Side-chain requirements for an antibody Fv against YfcL

The site considered here, on the YfcL protein of Gammaproteobacteria, places aromatic and aliphatic side chains among exposed carboxylates. A binder must cover the nonpolar surface while supplying partners for the charges it removes from water. All structures and binding effects described here are computed, and none is measured.

Target: MTDFWTKTETLLREMEADEEYDLFAIGYVIPQVALAHQQFDDVADPAQTVRDYVAHCMTQDNIEQADQRLIQQVLDAALQ

Starting Fv: VH: EVQLVQSGAEVKKPGASVKVSCKASGYTFTDYSIHWVRQAPGQGLEWMGRIDAEDGDTNYAQKFQGRVTMTRDTSISTAYMELSRLRSDDTAVYYCARSPFGYWGQGTLVTVSS VL: QSVLTQPPSVSEAPRQRVTISCSGSSSNTGIRLVHWYQQLPGKAPKLLIYYSDRRLAGVSDRFSGSKSGTSASLAISGLQSEDEADYYCAARVSEEQPYVFGGGTKLTVL

Numbering is sequential along each chain. Antibody residues are marked heavy or light, and unmarked residues belong to the target. Initially, the light chain covers much of the patch formed by Leu23, Phe24, Gly27 and Tyr28, while the heavy chain engages Asp22, Glu64, Asp67 and Arg69. Each design is compared with the best so far, the incumbent, beginning with the starting Fv.

1. Light E95P replaces a CDR-L3 glutamate that has no steady target contact. Incorporating it is predicted to leave affinity about the same, and the incumbent stays. The proline rests against Asn62, a contact that apparently adds little.

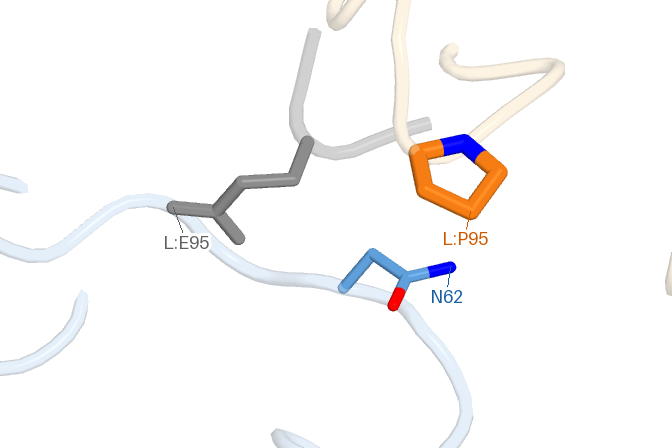
Light E95P near Asn62, with the old binder overlaid on the new pose, the old side chain gray, the new one orange and target residues blue. In every panel, a dashed line is a polar contact in that particular model; the text counts only contacts that most of the models share.

2. Light R32N replaces the CDR-L1 arginine that forms a salt bridge with Asp61, and light S94Y a CDR-L3 serine that grazes Asn62. With both edits, the modelled hold on the target loosens. The new residues only brush those partners, and light Leu33 leaves Tyr28. The lost charge pair is a plausible cause, although neither edit is isolated.

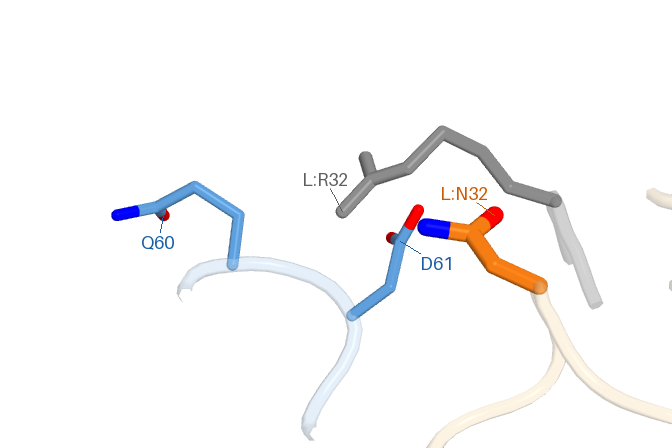
Light R32N beside Gln60 and Asp61.

3. Heavy F101L exchanges a CDR-H3 phenylalanine without steady target contact for a smaller, aliphatic residue. The edit is predicted to favor complex formation strongly, and this design becomes the incumbent. The leucine has no steady contact either, so contacts do not explain the gain. It may act indirectly, through the shape of the loop.

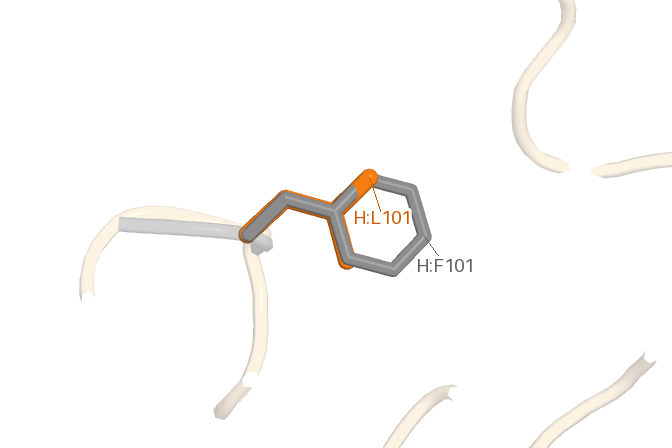
Heavy F101L, with no target residue close enough to be drawn.

4. Heavy S33T alters a CDR-H1 hydrogen-bond partner of Glu64, while light Y51K replaces the CDR-L2 ring lying across Phe24, Gly27 and Tyr28. Incorporating the pair is expected to reduce affinity sharply. No reliable binding geometry emerges. Lysine seems ill suited to the nonpolar patch, but threonine's added methyl could also interfere.

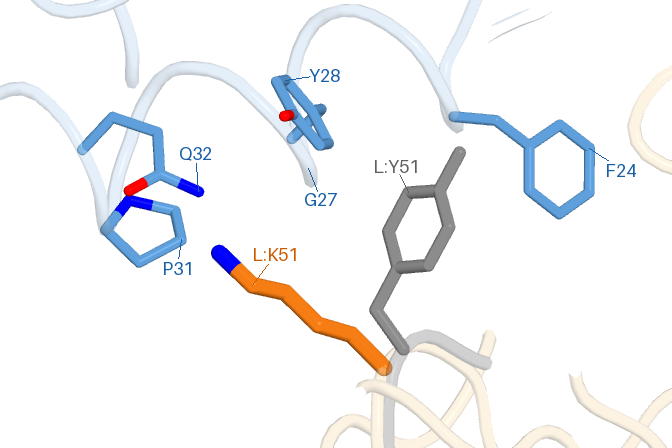
Light Y51K overlaid on the incumbent's pose, near Phe24, Gly27 and Tyr28.

5. Heavy P100M replaces the CDR-H3 proline that rests on Phe24. With this edit, the predicted hold weakens. Methionine keeps that contact and reaches Asp67, and light Tyr51 gains a hydrogen bond to the Phe24 backbone. These additions may fail to offset the loss of proline's restraint on the loop.

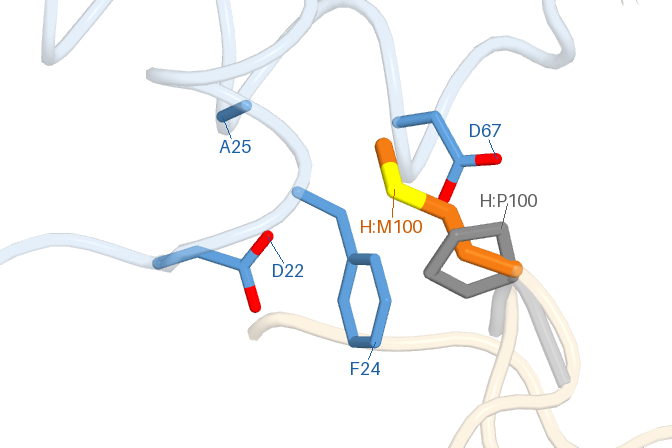
Heavy P100M beside Asp22, Phe24 and Asp67.

6. Light Y51I substitutes a branched aliphatic group for the ring covering Phe24, Gly27 and Tyr28. In the model, it disfavors complex formation. Isoleucine touches the same residues, but light framework residues Leu47 and Tyr50 lose Phe24, while heavy Ser99 and heavy Pro100 gain contacts elsewhere. The flat ring probably seats the surrounding residues better.

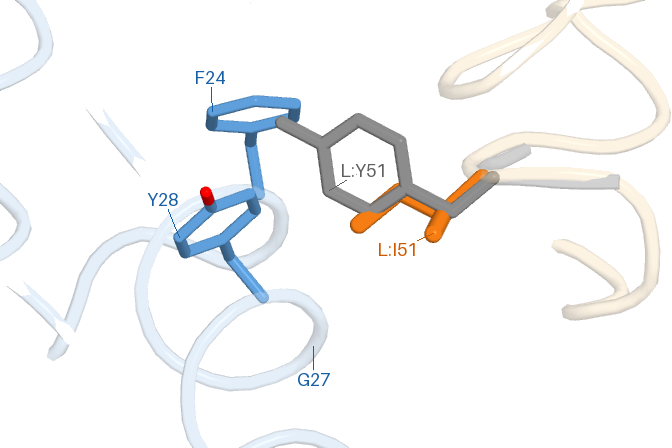
Light Y51I against Phe24, Gly27 and Tyr28.

7. Heavy S99A removes the CDR-H3 hydroxyl that hydrogen-bonds to Asp67. Incorporating it is predicted to lower affinity greatly. Alanine makes only marginal contact with Glu64 and Asp67. Because the change is so small, the penalty probably reflects leaving a carboxylate without its donor.

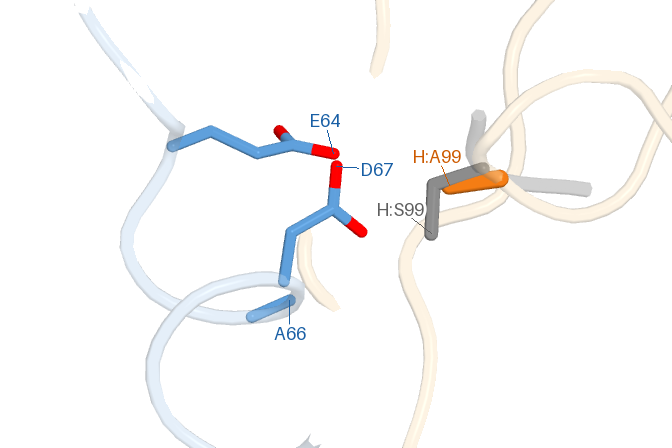
Heavy S99A near Glu64, Ala66 and Asp67.

8. Heavy S99Y enlarges the same partner of Asp67, and light E95H replaces a glutamate that skims Asn62. With these edits, the computed hold loosens considerably. Tyrosine loses the hydrogen bond and merely brushes Phe24, while histidine stays peripheral. A hydroxyl on so large a residue presumably cannot occupy serine's place, though the edits are not separated.

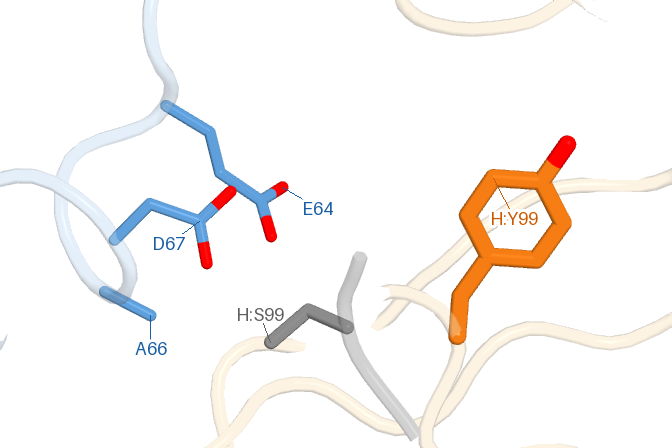
Heavy S99Y near Glu64, Ala66 and Asp67.

9. Heavy Y32M replaces a CDR-H1 tyrosine that hydrogen-bonds to Asp22 and lies against it and Leu70. Light L33W enlarges a CDR-L1 residue touching Tyr28 and Asp61. Together they are predicted to disfavor complex formation strongly. The model settles on no dependable arrangement. The missing hydroxyl, crowding by tryptophan, or both could be responsible.

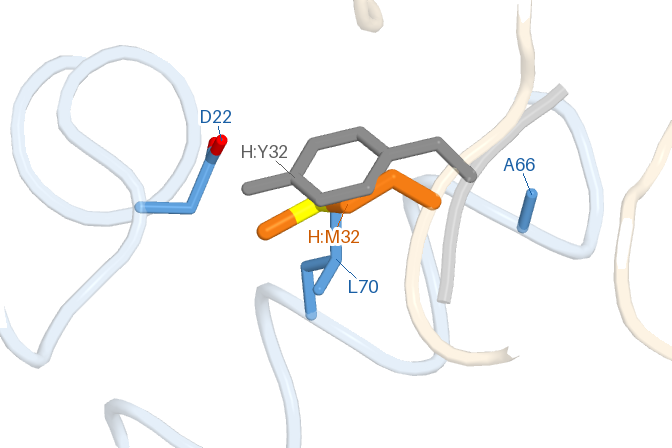
Heavy Y32M beside Asp22, Ala66 and Leu70.

10. Heavy G102N adds a side chain where CDR-H3 grazes Phe24, and light R32Q neutralizes the partner of Asp61. Incorporating both is expected to reduce affinity substantially. Asparagine meets Phe24, glutamine touches Asp61 without a salt bridge, and light Tyr50 leaves Leu23. Scattered new contacts apparently cannot compensate for the lost charge, the lost glycine flexibility, or both.

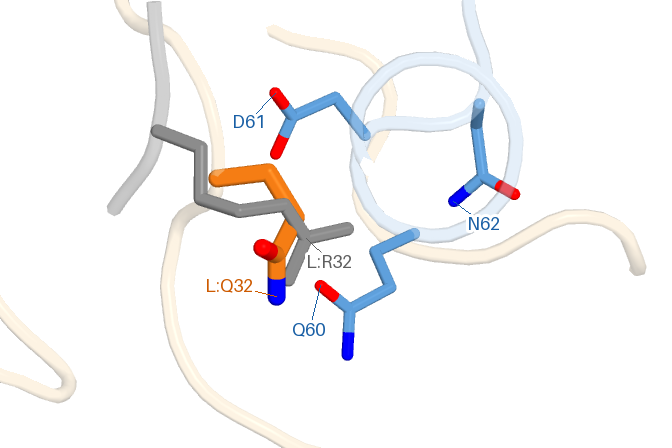
Light R32Q near Gln60, Asp61 and Asn62.

11. Heavy Y32R puts a cation in place of the ring contacting Asp22 and Leu70, while light R32E reverses the charge facing Asp61. With this pair, the predicted hold is much weaker. The complex cannot be placed with confidence. Repulsion between the glutamate and Asp61 is plausible, but removing the tyrosine may contribute too.

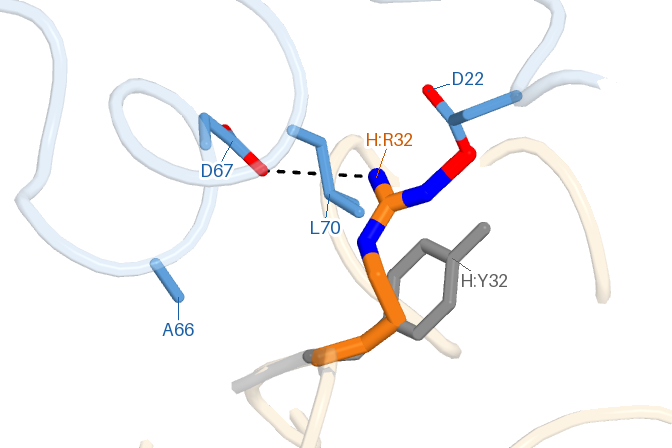
Heavy Y32R near Asp22, Asp67 and Leu70.

12. Heavy E54Y replaces a CDR-H2 glutamate that lies against Arg69 and forms a salt bridge with it. Light V93G trims a CDR-L3 valine without steady contact. The combination is predicted to favor complex formation and becomes the incumbent, retaining heavy F101L. Tyrosine rests on Arg69, the glycine backbone hydrogen-bonds to Asn62, and heavy Tyr103 reaches Phe24. An aromatic ring can suit a guanidinium group, especially one still paired with heavy Asp52, but either edit could supply the gain.

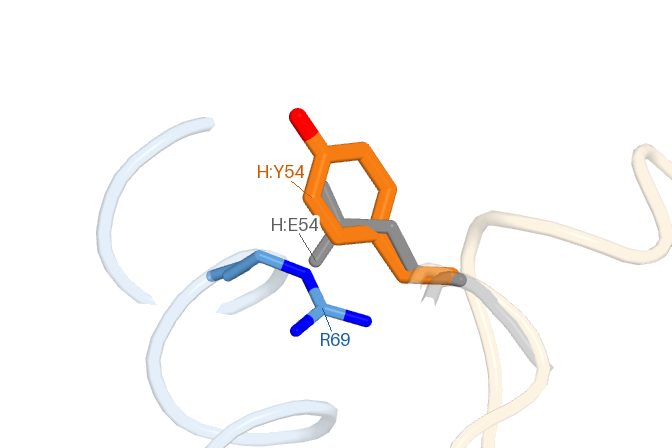
Heavy E54Y beside Arg69.

13. Light G93F enlarges the residue whose backbone binds Asn62, and light E95I replaces the glutamate skimming it. Incorporating them is predicted to leave affinity essentially unaltered, so neither is kept. The backbone bond survives, showing that it does not require glycine in the model. Isoleucine meets Asn62 with no evident benefit, much as proline does.

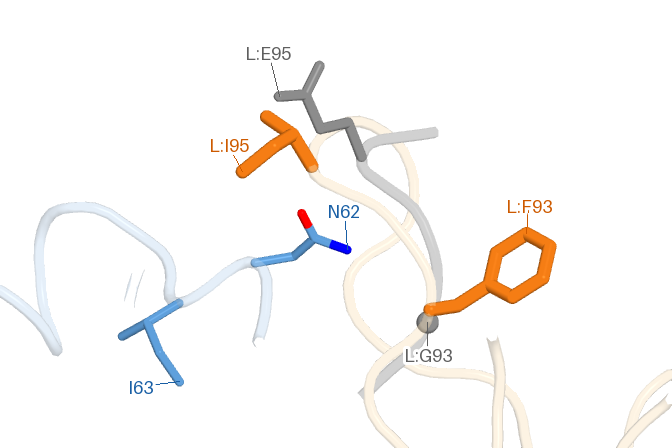
Light G93F and light E95I near Asn62 and Ile63.

14. Heavy S99R exchanges the hydroxyl bonded to Asp67 for a long, cationic side chain. With it, the modelled hold loosens greatly. Arginine forms a salt bridge with Asp67 and contacts Phe24, but heavy Tyr103 loses Phe24. Taken with alanine and tyrosine, this suggests that the position needs both a donor and a small volume.

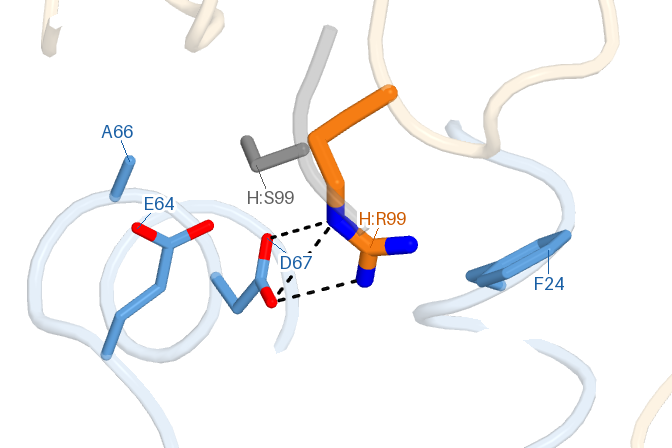
Heavy S99R among Phe24, Glu64 and Asp67.

15. Light Y51I again replaces the ring over Phe24, Gly27 and Tyr28, now in the newer incumbent. It is predicted to disfavor complex formation strongly. Isoleucine retains those contacts, yet light Leu47 and heavy Tyr103 leave Phe24. Light His35 reaches Phe24 and light Arg92 pairs with Asp67, without rescuing the design. Hydrophobicity alone again seems insufficient.

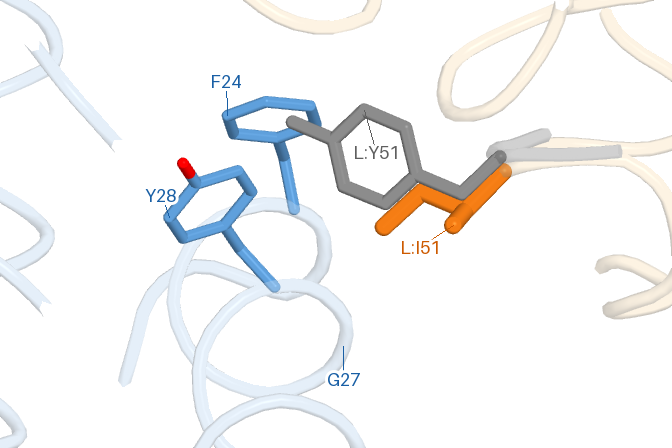
Light Y51I beside Phe24, Gly27 and Tyr28.

16. Heavy Y32R replaces the tyrosine on Asp22 and Leu70, and light R32K keeps a positive charge opposite Asp61. Incorporating both is expected to reduce affinity sharply. The new arginine pairs with Asp22, but heavy Arg98 loses its own bridge there and heavy Tyr103 leaves Phe24. Lysine scarcely reaches Asp61. One charge pair appears to displace another while a further one lapses, although the penalty cannot be apportioned.

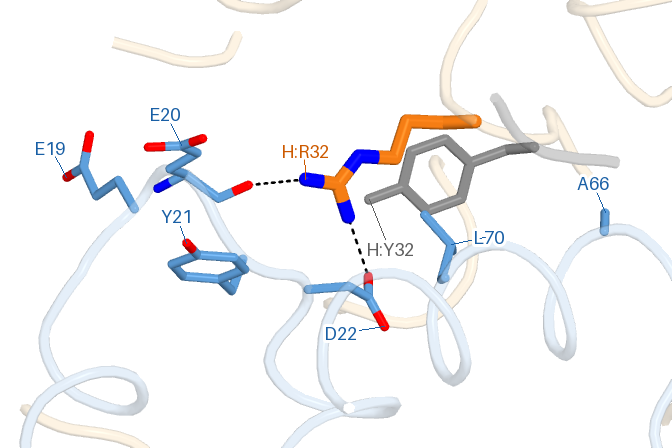
Heavy Y32R near Glu20, Asp22 and Leu70.

The best overall is design 12, which carries heavy F101L, heavy E54Y and light V93G. It is predicted to bind far better than the starting Fv, with a confidently modelled interface.

Final Fv: VH: EVQLVQSGAEVKKPGASVKVSCKASGYTFTDYSIHWVRQAPGQGLEWMGRIDAYDGDTNYAQKFQGRVTMTRDTSISTAYMELSRLRSDDTAVYYCARSPLGYWGQGTLVTVSS VL: QSVLTQPPSVSEAPRQRVTISCSGSSSNTGIRLVHWYQQLPGKAPKLLIYYSDRRLAGVSDRFSGSKSGTSASLAISGLQSEDEADYYCAARGSEEQPYVFGGGTKLTVL

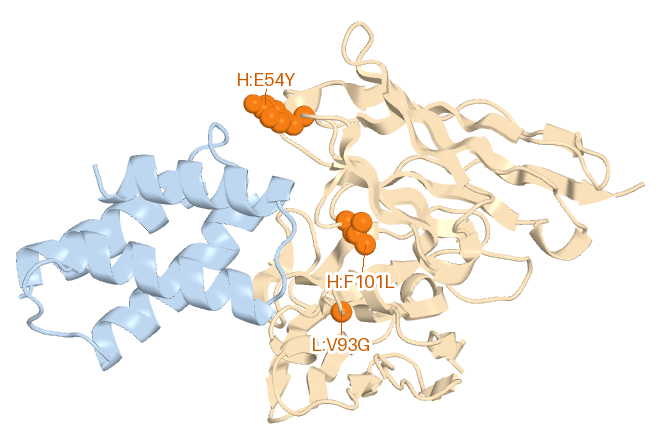
The final complex, with the target pale blue, the binder pale orange and side chains differing from the start shown as orange spheres.

Around Phe24, the predictions favor tyrosine at light 51 and proline at heavy 100, with leucine at heavy 101 despite its lack of steady contact. Asp67 calls for a small donor, serine, at heavy 99. Tyrosine at heavy 32 for Asp22 and Leu70, and arginine at light 32 for Asp61, also appear preferred, although neither is changed alone. Heavy Tyr54 against Arg69 and light Gly93 beside Asn62 are supported as a pair, while light 93 and 95 seem tolerant.

The interface also retains heavy Ser33, His35 and Arg50 around Glu64, heavy Asp52 on Arg69, heavy Arg98 on Asp22 and light Arg54 on Glu16, none tested individually. The predictions argue against bulk or a missing donor at heavy 99, loss of the ring at light 51, and new salt bridges that come at the expense of existing contacts.